Q: The starting design is an 86-residue helical minibinder, and its target is an ArsR family transcriptional regulator.

Target: MMVKAEDKCEVWAVDEEKVLKAKKGLPPDEAFTVLSETFGALADSNRAKILHSLLNQELCVCDIACVVGISESAISQHLRILRTLRLVKQRKQGRMMYYSLNDNHIRQLLEICLEHTKHP

Starting design: NNDKNLTPAERAAALILMFTLGALMLRFRDKAREEKAKGKKLSPTNRQYLEWLMAFTEQVIADYPSFKKLIKVLREIMKESREALG

Predicted structure:
């Protein structure tokens, strides 16, 4: 049998009391899906740059593309993800579509997290 | 609550976790406000998610008490979420 045991039990034995206790504390599966999707969205450096560019201003897709240094098509796809997660909002003005952070609390949270990255 | 001894990686994970909890509570707070504006209540499922998020955020705050600025923002969001529910 060619099974690596580095992260496996040497003997498979379930402690039913511990398992039941852990299961009672679990939220619905959908909550973990939403949590994991939000973590994944934040784990992309281009999406992080997009959010940073919006800290103190609204920007159109063209401006964001220039700041981040990738195509407008790629920026649009990132913005769709961020908007679905309600991290950014859009505002139409004439032919232009402007993006900003969805809520002042998002700005506050992002600023505080960035402060911690400046002094590792 | 051993947050004085966090490695840089553990600190980053705590920051991301707290950011994510805040963003999710805001998402469900907004859903609750939208339903209230229609004269309705948040669905039982979405109410359960928001209540779970608030309870879990309290546990995280207790585990990471040194993150004072984040805690203040998270508590503001929780207050607004409770008002939106009810």
């Amino acid at each position: 049998m060619m099974v690596k045991a580095e992260d496996k039990c040497e003997v498979w034995a379930v402690d039913e009391e511990k398992v039941l206790k852990a299961k009672k504390g679990l939220p619905p599966d959908e909550a973990f899906t939403v949590l994991s999707e939000t973590f994944g969205a934040l784990a992309d450096s281009n999406r992080a740059k997009i959010l940073h560019s919006l800290l103190n201003q609204e920007l159109c897709v063209c401006d964001i593309a220039c700041v981040v240094g990738i195509s407008e098509s790629a920026i649009s796809q990132h913005l769709r993800i961020l908007r679905t997660l309600r991290l950014v909002k859009q505002r139409k003005q004439g032919r232009m579509m402007y993006y900003s952070l969805n809520d002042n609390h998002i700005r506050q949270l992002l600023e505080i997290c960035l402060e911690h990255t400046k002094h590792p | 609550n051993n947050d004085k001894n966090l490695t840089p990686a553990e600190r980053a994970a705590a920051l991301i976790l707290m950011f994510t909890l805040g963003a999710l509570m805001l998402r469900f707070r907004d859903k609750a406000r939208e339903e209230k504006a229609k004269g309705k209540k948040l669905s039982p499922t979405n109410r359960q998610y928001l209540e779970w998020l608030m309870a879990f955020t309290e546990q995280v705050i207790a585990d990471y008490p040194s993150f004072k600025k984040l805690i203040k923002v998270l508590r503001e969001i929780m207050k607004e979420s409770r008002e939106a529910l009810g």

How does the binder sit on the target?

A: Binder helix 1 lays L15, I16, L17, F19, T20, L24 and L26 along a largely hydrophobic surface, with F19 among target L42, L87, L109, L110 and C113. Binder R29 and E34 form salt bridges with target D103 and R86, respectively. From helix 2, Y49 and W52 cover target P27, P28, E30 and A31. Helix 3 runs past target H105, Q108, L109 and I112, and its K69 pairs with target E115. These structures, like every binding effect described here, are computed rather than measured.

Q: Each trial is compared with the parent, the best design so far. What happens with the binder substitutions L15→F and L26→P?

A: The pair ranks worse than the starting design. In helix 1 of the parent, L15 meets target C113 and H116, while L26 meets target H105 and I106. The variant cannot be placed reliably, but proline lacks the backbone hydrogen that a helix needs and may distort this one.

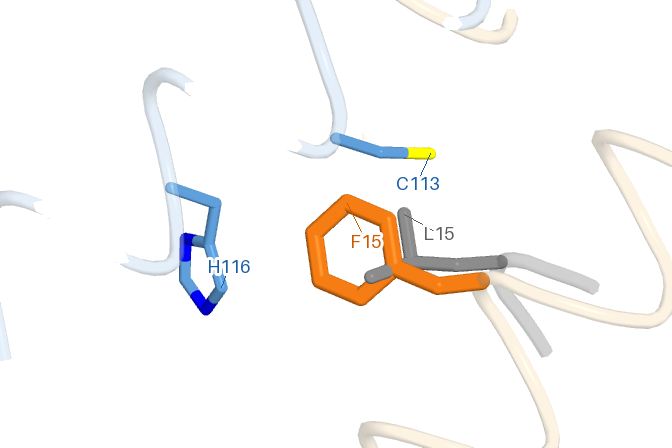
L15→F beside target C113 and H116, with the old side chain gray, the new one orange and target residues blue. Only one of the repeated predictions is pictured each time, with dashes for its possible hydrogen bonds; some don't hold up in repeat predictions, and the text doesn't count them.

Q: What about T20→N, W52→I and E80→S?

A: Predicted affinity is lower. Binder T20 normally rests on target T38 and F39, and W52 on target P27 and A31, whereas E80 only grazes target H105. The new contacts are uncertain. A more polar residue at 20 or the loss of tryptophan's broad ring could each cost hydrophobic packing.

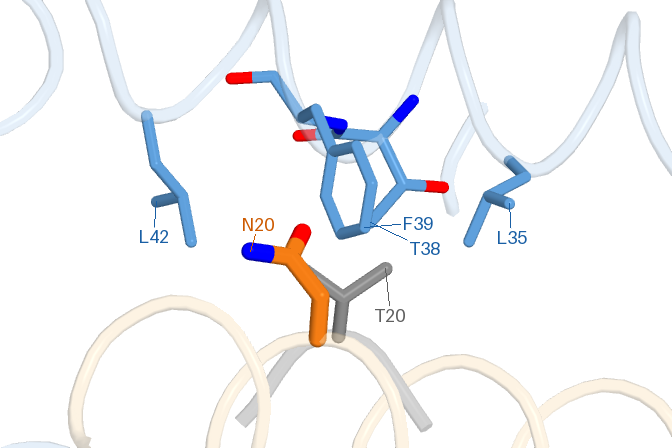
T20→N with target L35, T38, F39 and L42.

Q: And Q48→S in helix 2 with I77→L in helix 3?

A: Together they are computed to be unfavorable. Binder Q48 starts at the edge of target P28, and I77 lies against target H105. Both substitutions look mild, and without a dependable model of the new complex, the contacts leave the result unexplained.

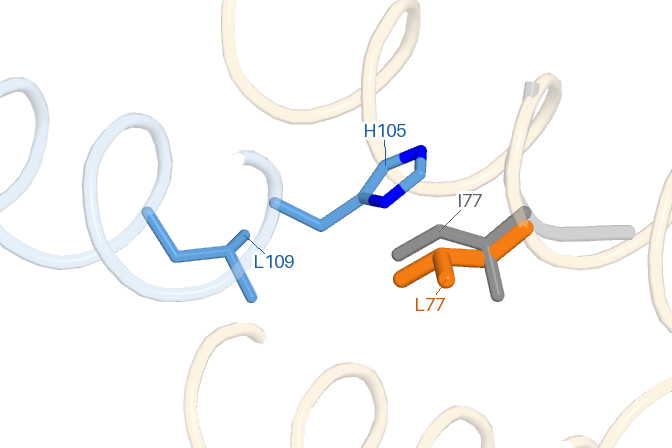
I77→L near target H105 and L109.

Q: How do N5→G, F19→L and T20→A fare?

A: They rank about level with the parent, which stays. Binder position 5 is in a loop with no lasting target contact. Leucine at 19 keeps target L42, L109, L110 and C113 but gives up L87, and alanine at 20 keeps target F39 but not T38. An aromatic ring at 19 appears dispensable.

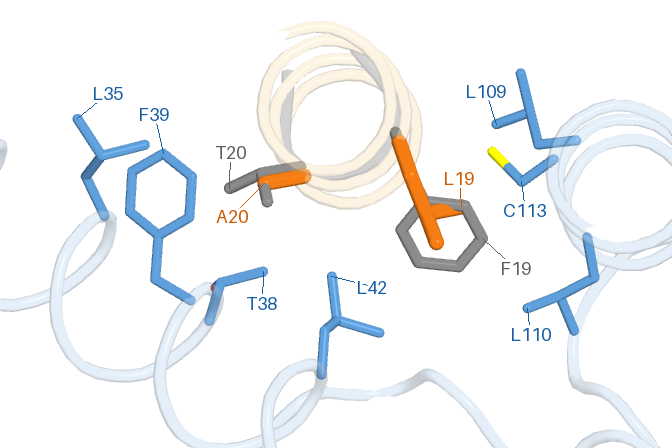
F19→L and T20→A among target T38, F39, L42, L109, L110 and C113.

Q: What comes of F19→D, L24→K and L70→F?

A: Predicted affinity is far lower. The parent's F19 sits in the hydrophobic cluster, L24 on target V34 and L35, and L70 on target I112. No trustworthy arrangement emerges for the variant. Charges at 19 and 24 are plausible causes, since shedding water against nonpolar side chains is costly.

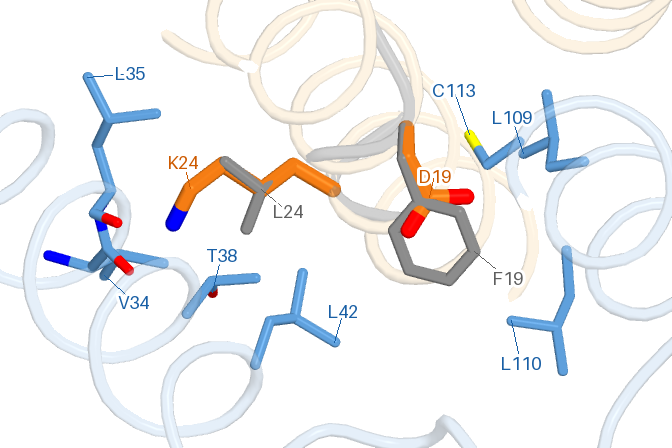
F19→D and L24→K overlaid on the parent's pose, near target V34, L35, L42 and L109.

Q: What do V73→H and E80→Y do in helix 3?

A: Predicted affinity hardly changes, and neither is kept. Histidine retains valine's contacts with target Q108 and L109 and adds I112, while tyrosine, like glutamate, only brushes target H105. Binder L15 loses target C113 and binder I77 loses target H105, so gains and losses may cancel.

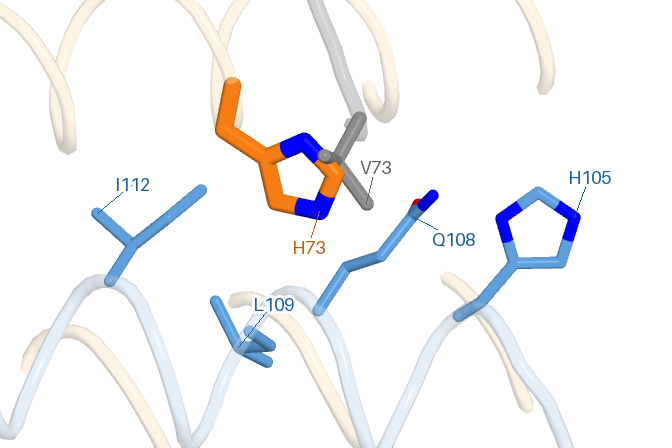
V73→H with target H105, Q108, L109 and I112.

Q: How about L24→F with L26→R?

A: They are predicted to impair binding. The parent's leucines lie on target V34 and L35 and on target H105 and I106, respectively. Where their replacements settle is unclear. The ring may crowd its patch, or arginine may suit a packing role poorly.

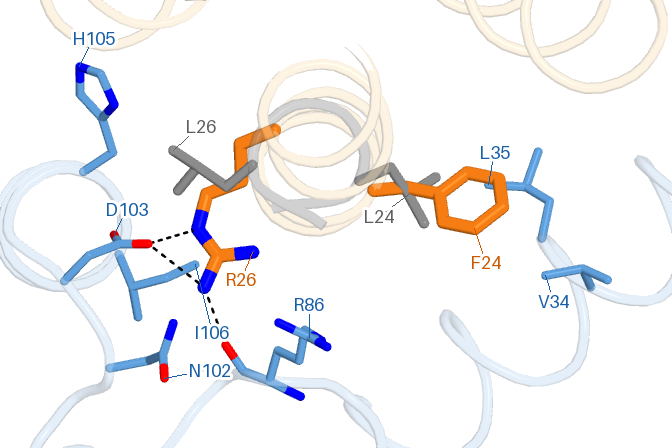
L24→F and L26→R near target V34, L35, D103, H105 and I106.

Q: What do L15→A and I16→Y do in helix 1?

A: They are computed to be about neutral, so the parent is unchanged. Alanine at 15 keeps target H116 but loses C113. Where isoleucine at 16 meets target F39, tyrosine lies against target L42 and A43 and forms a hydrogen bond with the backbone of A43. Binder T20 also gains target L42, and binder F28 gains target V34. The larger side chain at 16 may make up for the smaller one at 15.

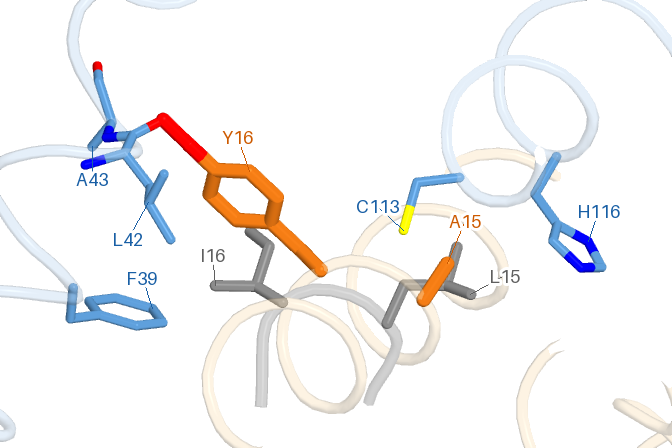
L15→A and I16→Y near target F39, L42, A43, C113 and H116.

Q: And F19→Y, A23→P and E80→R?

A: This set ranks worse. In the parent, F19 is surrounded by nonpolar residues, A23 lightly touches target L87, I106 and L109, and E80 is peripheral. The variant's binding geometry is unresolved, though a buried hydroxyl and a proline within helix 1 are both reasonable suspects.

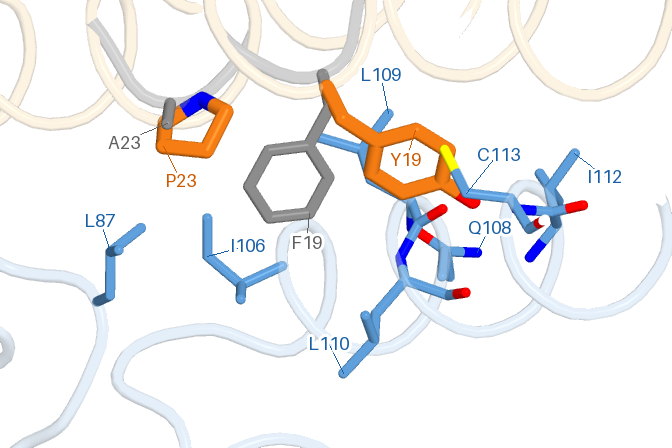
F19→Y and A23→P superimposed on the parent's pose, by target L87, I106, L109 and C113.

Q: What is the effect of A23→E and R29→I?

A: It is computed to be unfavorable. Isoleucine cannot make the salt bridge that R29 forms with target D103, and glutamate brings charge and bulk where alanine skims target L87, I106 and L109. Either could matter, but the modelled complex is too uncertain to say.

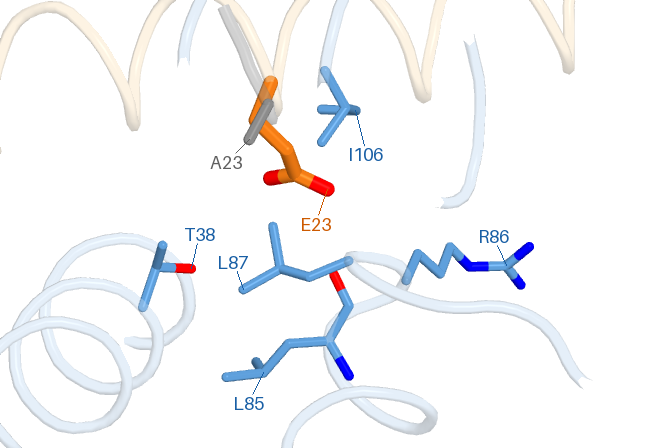
A23→E near target T38, L85, R86, L87 and I106.

Q: What happens with I16→M, F19→L and L70→A?

A: Predicted affinity is higher, and this becomes the parent. Flexible methionine at 16 keeps target F39 and also reaches L42. Leucine at 19 holds target L42, L109 and C113 but not L87 or L110, and alanine at 70 largely withdraws from target I112. Binder P8 gains a backbone hydrogen bond to target H116 as binder F67 loses its contact there. Helix 1 may seat better, though no single substitution can take the credit.

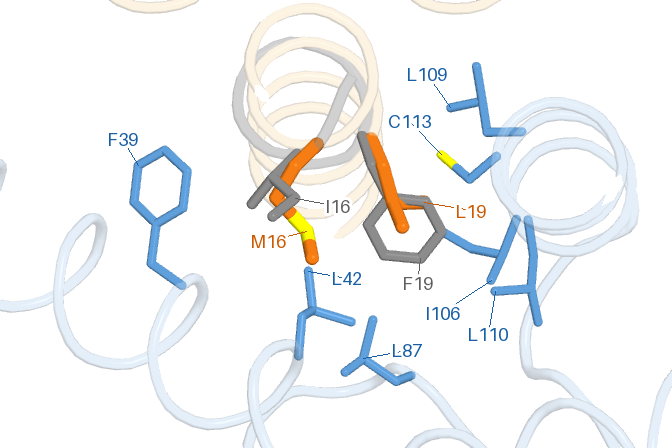
I16→M and F19→L among target F39, L42, L109 and C113.

Q: What about Y49→I alone, in helix 2?

A: It ranks far better and is carried forward. Isoleucine touches target P28, E30 and A31, just as tyrosine does. The differences lie elsewhere: binder T45 and Q48 now settle on target P28, and binder L19 reaches target L110. The more compact side chain probably lets helix 2 fit more closely.

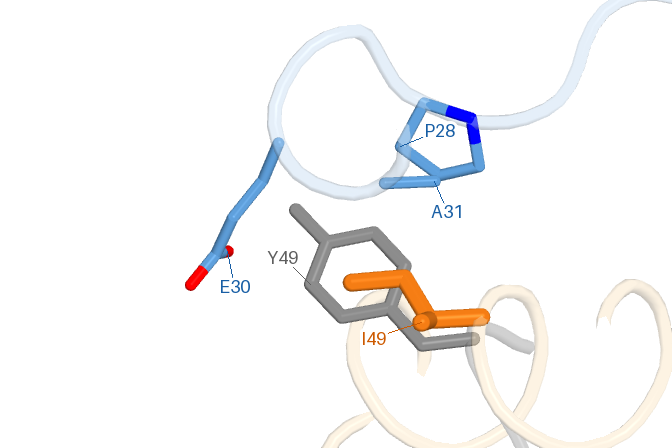
Y49→I against target P28, E30 and A31.

Q: How does L17→M with I49→Y compare?

A: It ranks far worse. Methionine reaches target F39, where this parent's L17 has no stable contact, but tyrosine keeps only target A31. Binder F28, T45 and W52 lose target V34, P28 and A31, respectively. Given the previous trial, the returning tyrosine is the likelier cause.

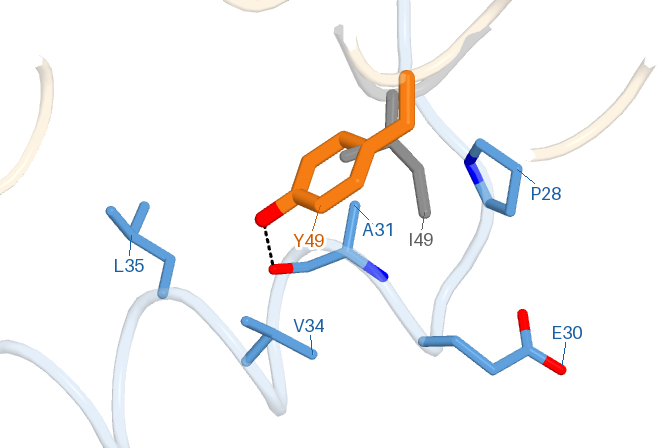
I49→Y with target P28, E30, A31, V34 and L35.

Q: And K31→M with A70→M?

A: They are predicted to improve binding, and both enter the parent. Methionine at 70 spans target L109 and I112, where alanine meets only I112. Position 31 stays marginal to target R86, but removing its positive charge may ease repulsion. Binder M16 gains target A43, while binder L15, L26 and I49 lose target C113, D103 and P28, respectively. The two contributions cannot be separated.

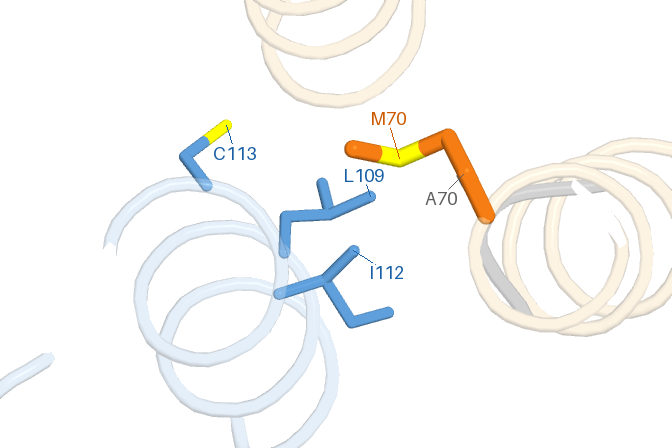
A70→M beside target L109, I112 and C113.

Q: What does L24→I do?

A: It is computed to be roughly neutral, so leucine stays. Both isomers cover target V34, L35 and T38, and binder I49 regains target P28. This patch seems to accept either branching pattern in an aliphatic side chain of this size.

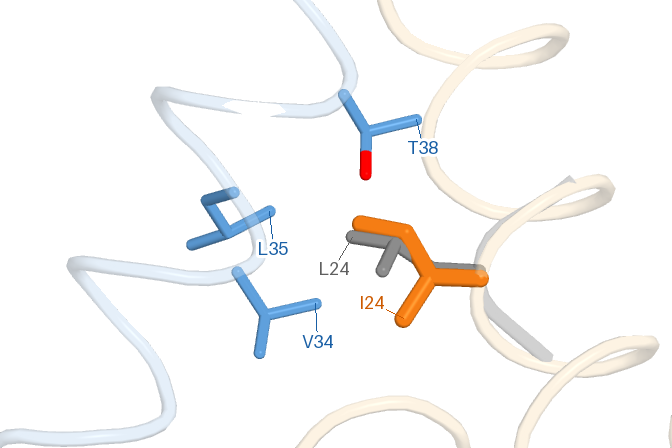
L24→I on target V34, L35 and T38.

Q: How do R27→L and M31→K fare?

A: Predicted affinity is lower. Arginine at 27 lies along target L85 and R86, whereas leucine reaches only R86. Lysine at 31 puts a positive charge near that same target arginine, and binder V73 loses target H105. Reduced packing and repulsion may both contribute.

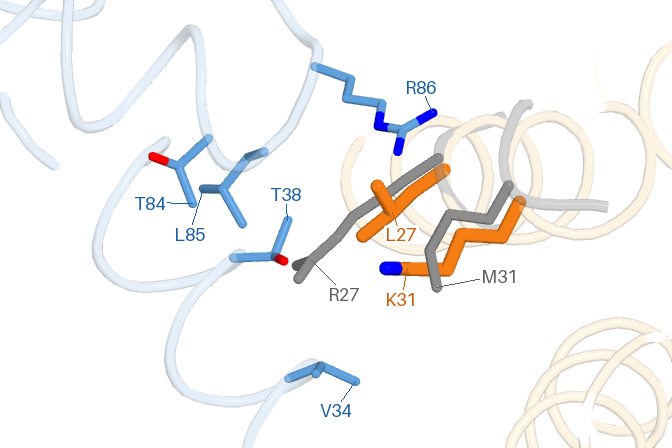
R27→L and M31→K near target T84, L85 and R86.

Q: What about L15→R, T45→Q and V73→Y?

A: The combination is computed to be strongly unfavorable. Binder position 15 trades target H116 for C113, and position 45 leaves target P28 for a hydrogen bond with E30. Tyrosine at 73 keeps target Q108 and gains I112, but loses H105 and L109. Binder E80 picks up target H105, while the salt bridge from binder K69 to target E115 disappears. The bulky ring may displace helix 3, although any of the three could be responsible.

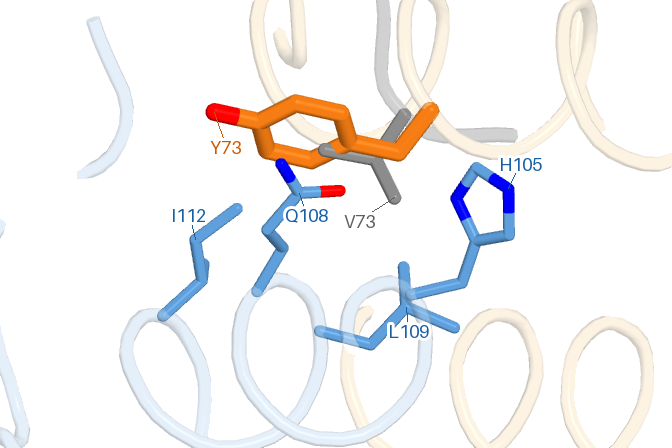
V73→Y with target H105, Q108, L109 and I112.

Q: What comes of L21→G and G22→P?

A: They are predicted to impair binding severely. The original residues only skim target L35 and L109, respectively. Proline now presses on target L109 and glycine has no stable partner, while binder L19 loses target L42 and binder L24 loses target T38. Adjacent helix-breaking residues probably deform helix 1 and disturb the packing on either side.

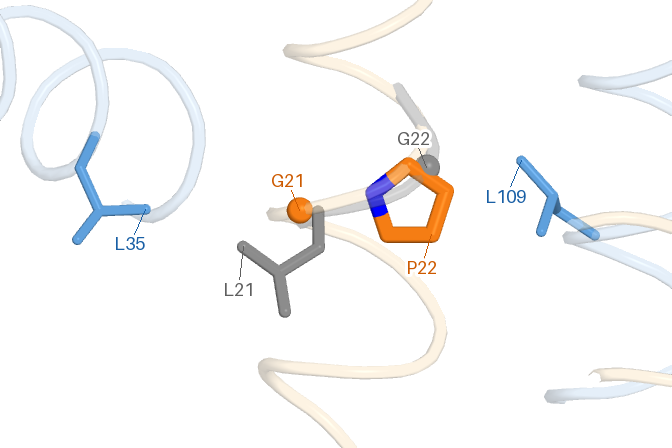
L21→G and G22→P near target L35 and L109.

Q: And L19→F, R27→M and K69→L?

A: The variant ranks worse. Positions 19 and 27 keep their target partners. Leucine at 69 still lies on target I112 but cannot pair with E115, and binder M16 loses target A43. The missing salt bridge is a plausible cost, as is the larger ring near M16, but neither is tested alone.

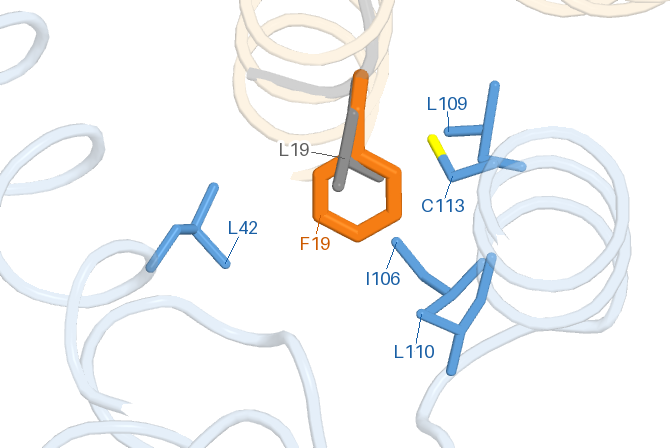
L19→F among target L42, I106, L109, L110 and C113.

Q: Which design is best overall?

A: The one carrying I16→M, F19→L, K31→M, Y49→I and L70→M, the last by way of alanine. Its predicted affinity is far higher than the starting design's, and its interface is modelled with confidence.

Final design: NNDKNLTPAERAAALMLMLTLGALMLRFRDMAREEKAKGKKLSPTNRQILEWLMAFTEQVIADYPSFKKMIKVLREIMKESREALG

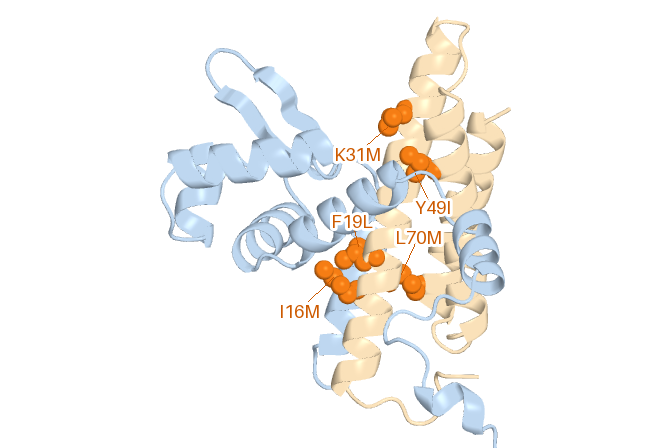
The whole final complex, with the target pale blue, the binder pale orange and side chains that differ from the start as orange spheres.

Q: What does this target want from a binder?

A: The predictions favor an unbroken helix 1 presenting medium-sized hydrophobic side chains: M16 on target F39, L42 and A43, L19 on target L42, L109, L110 and C113, and leucine or isoleucine at 24 on target V34, L35 and T38. In helix 2, isoleucine over tyrosine at 49 is the clearest single preference, beside W52 on target P27, A31 and F32. In helix 3, M70, a compact V73 and I77 cover the target helix from H105 to I112.

Around that core, the favored design pairs binder R29, E34 and K69 with target D103, R86 and E115, and has a long side chain at 27 and an uncharged one at 31. The predictions argue against proline within helix 1, charges at 19, 23, 24 or 26, and tyrosine at 49 or 73. Except at 49, those cautions rest on substitutions made in groups, so each is an inference.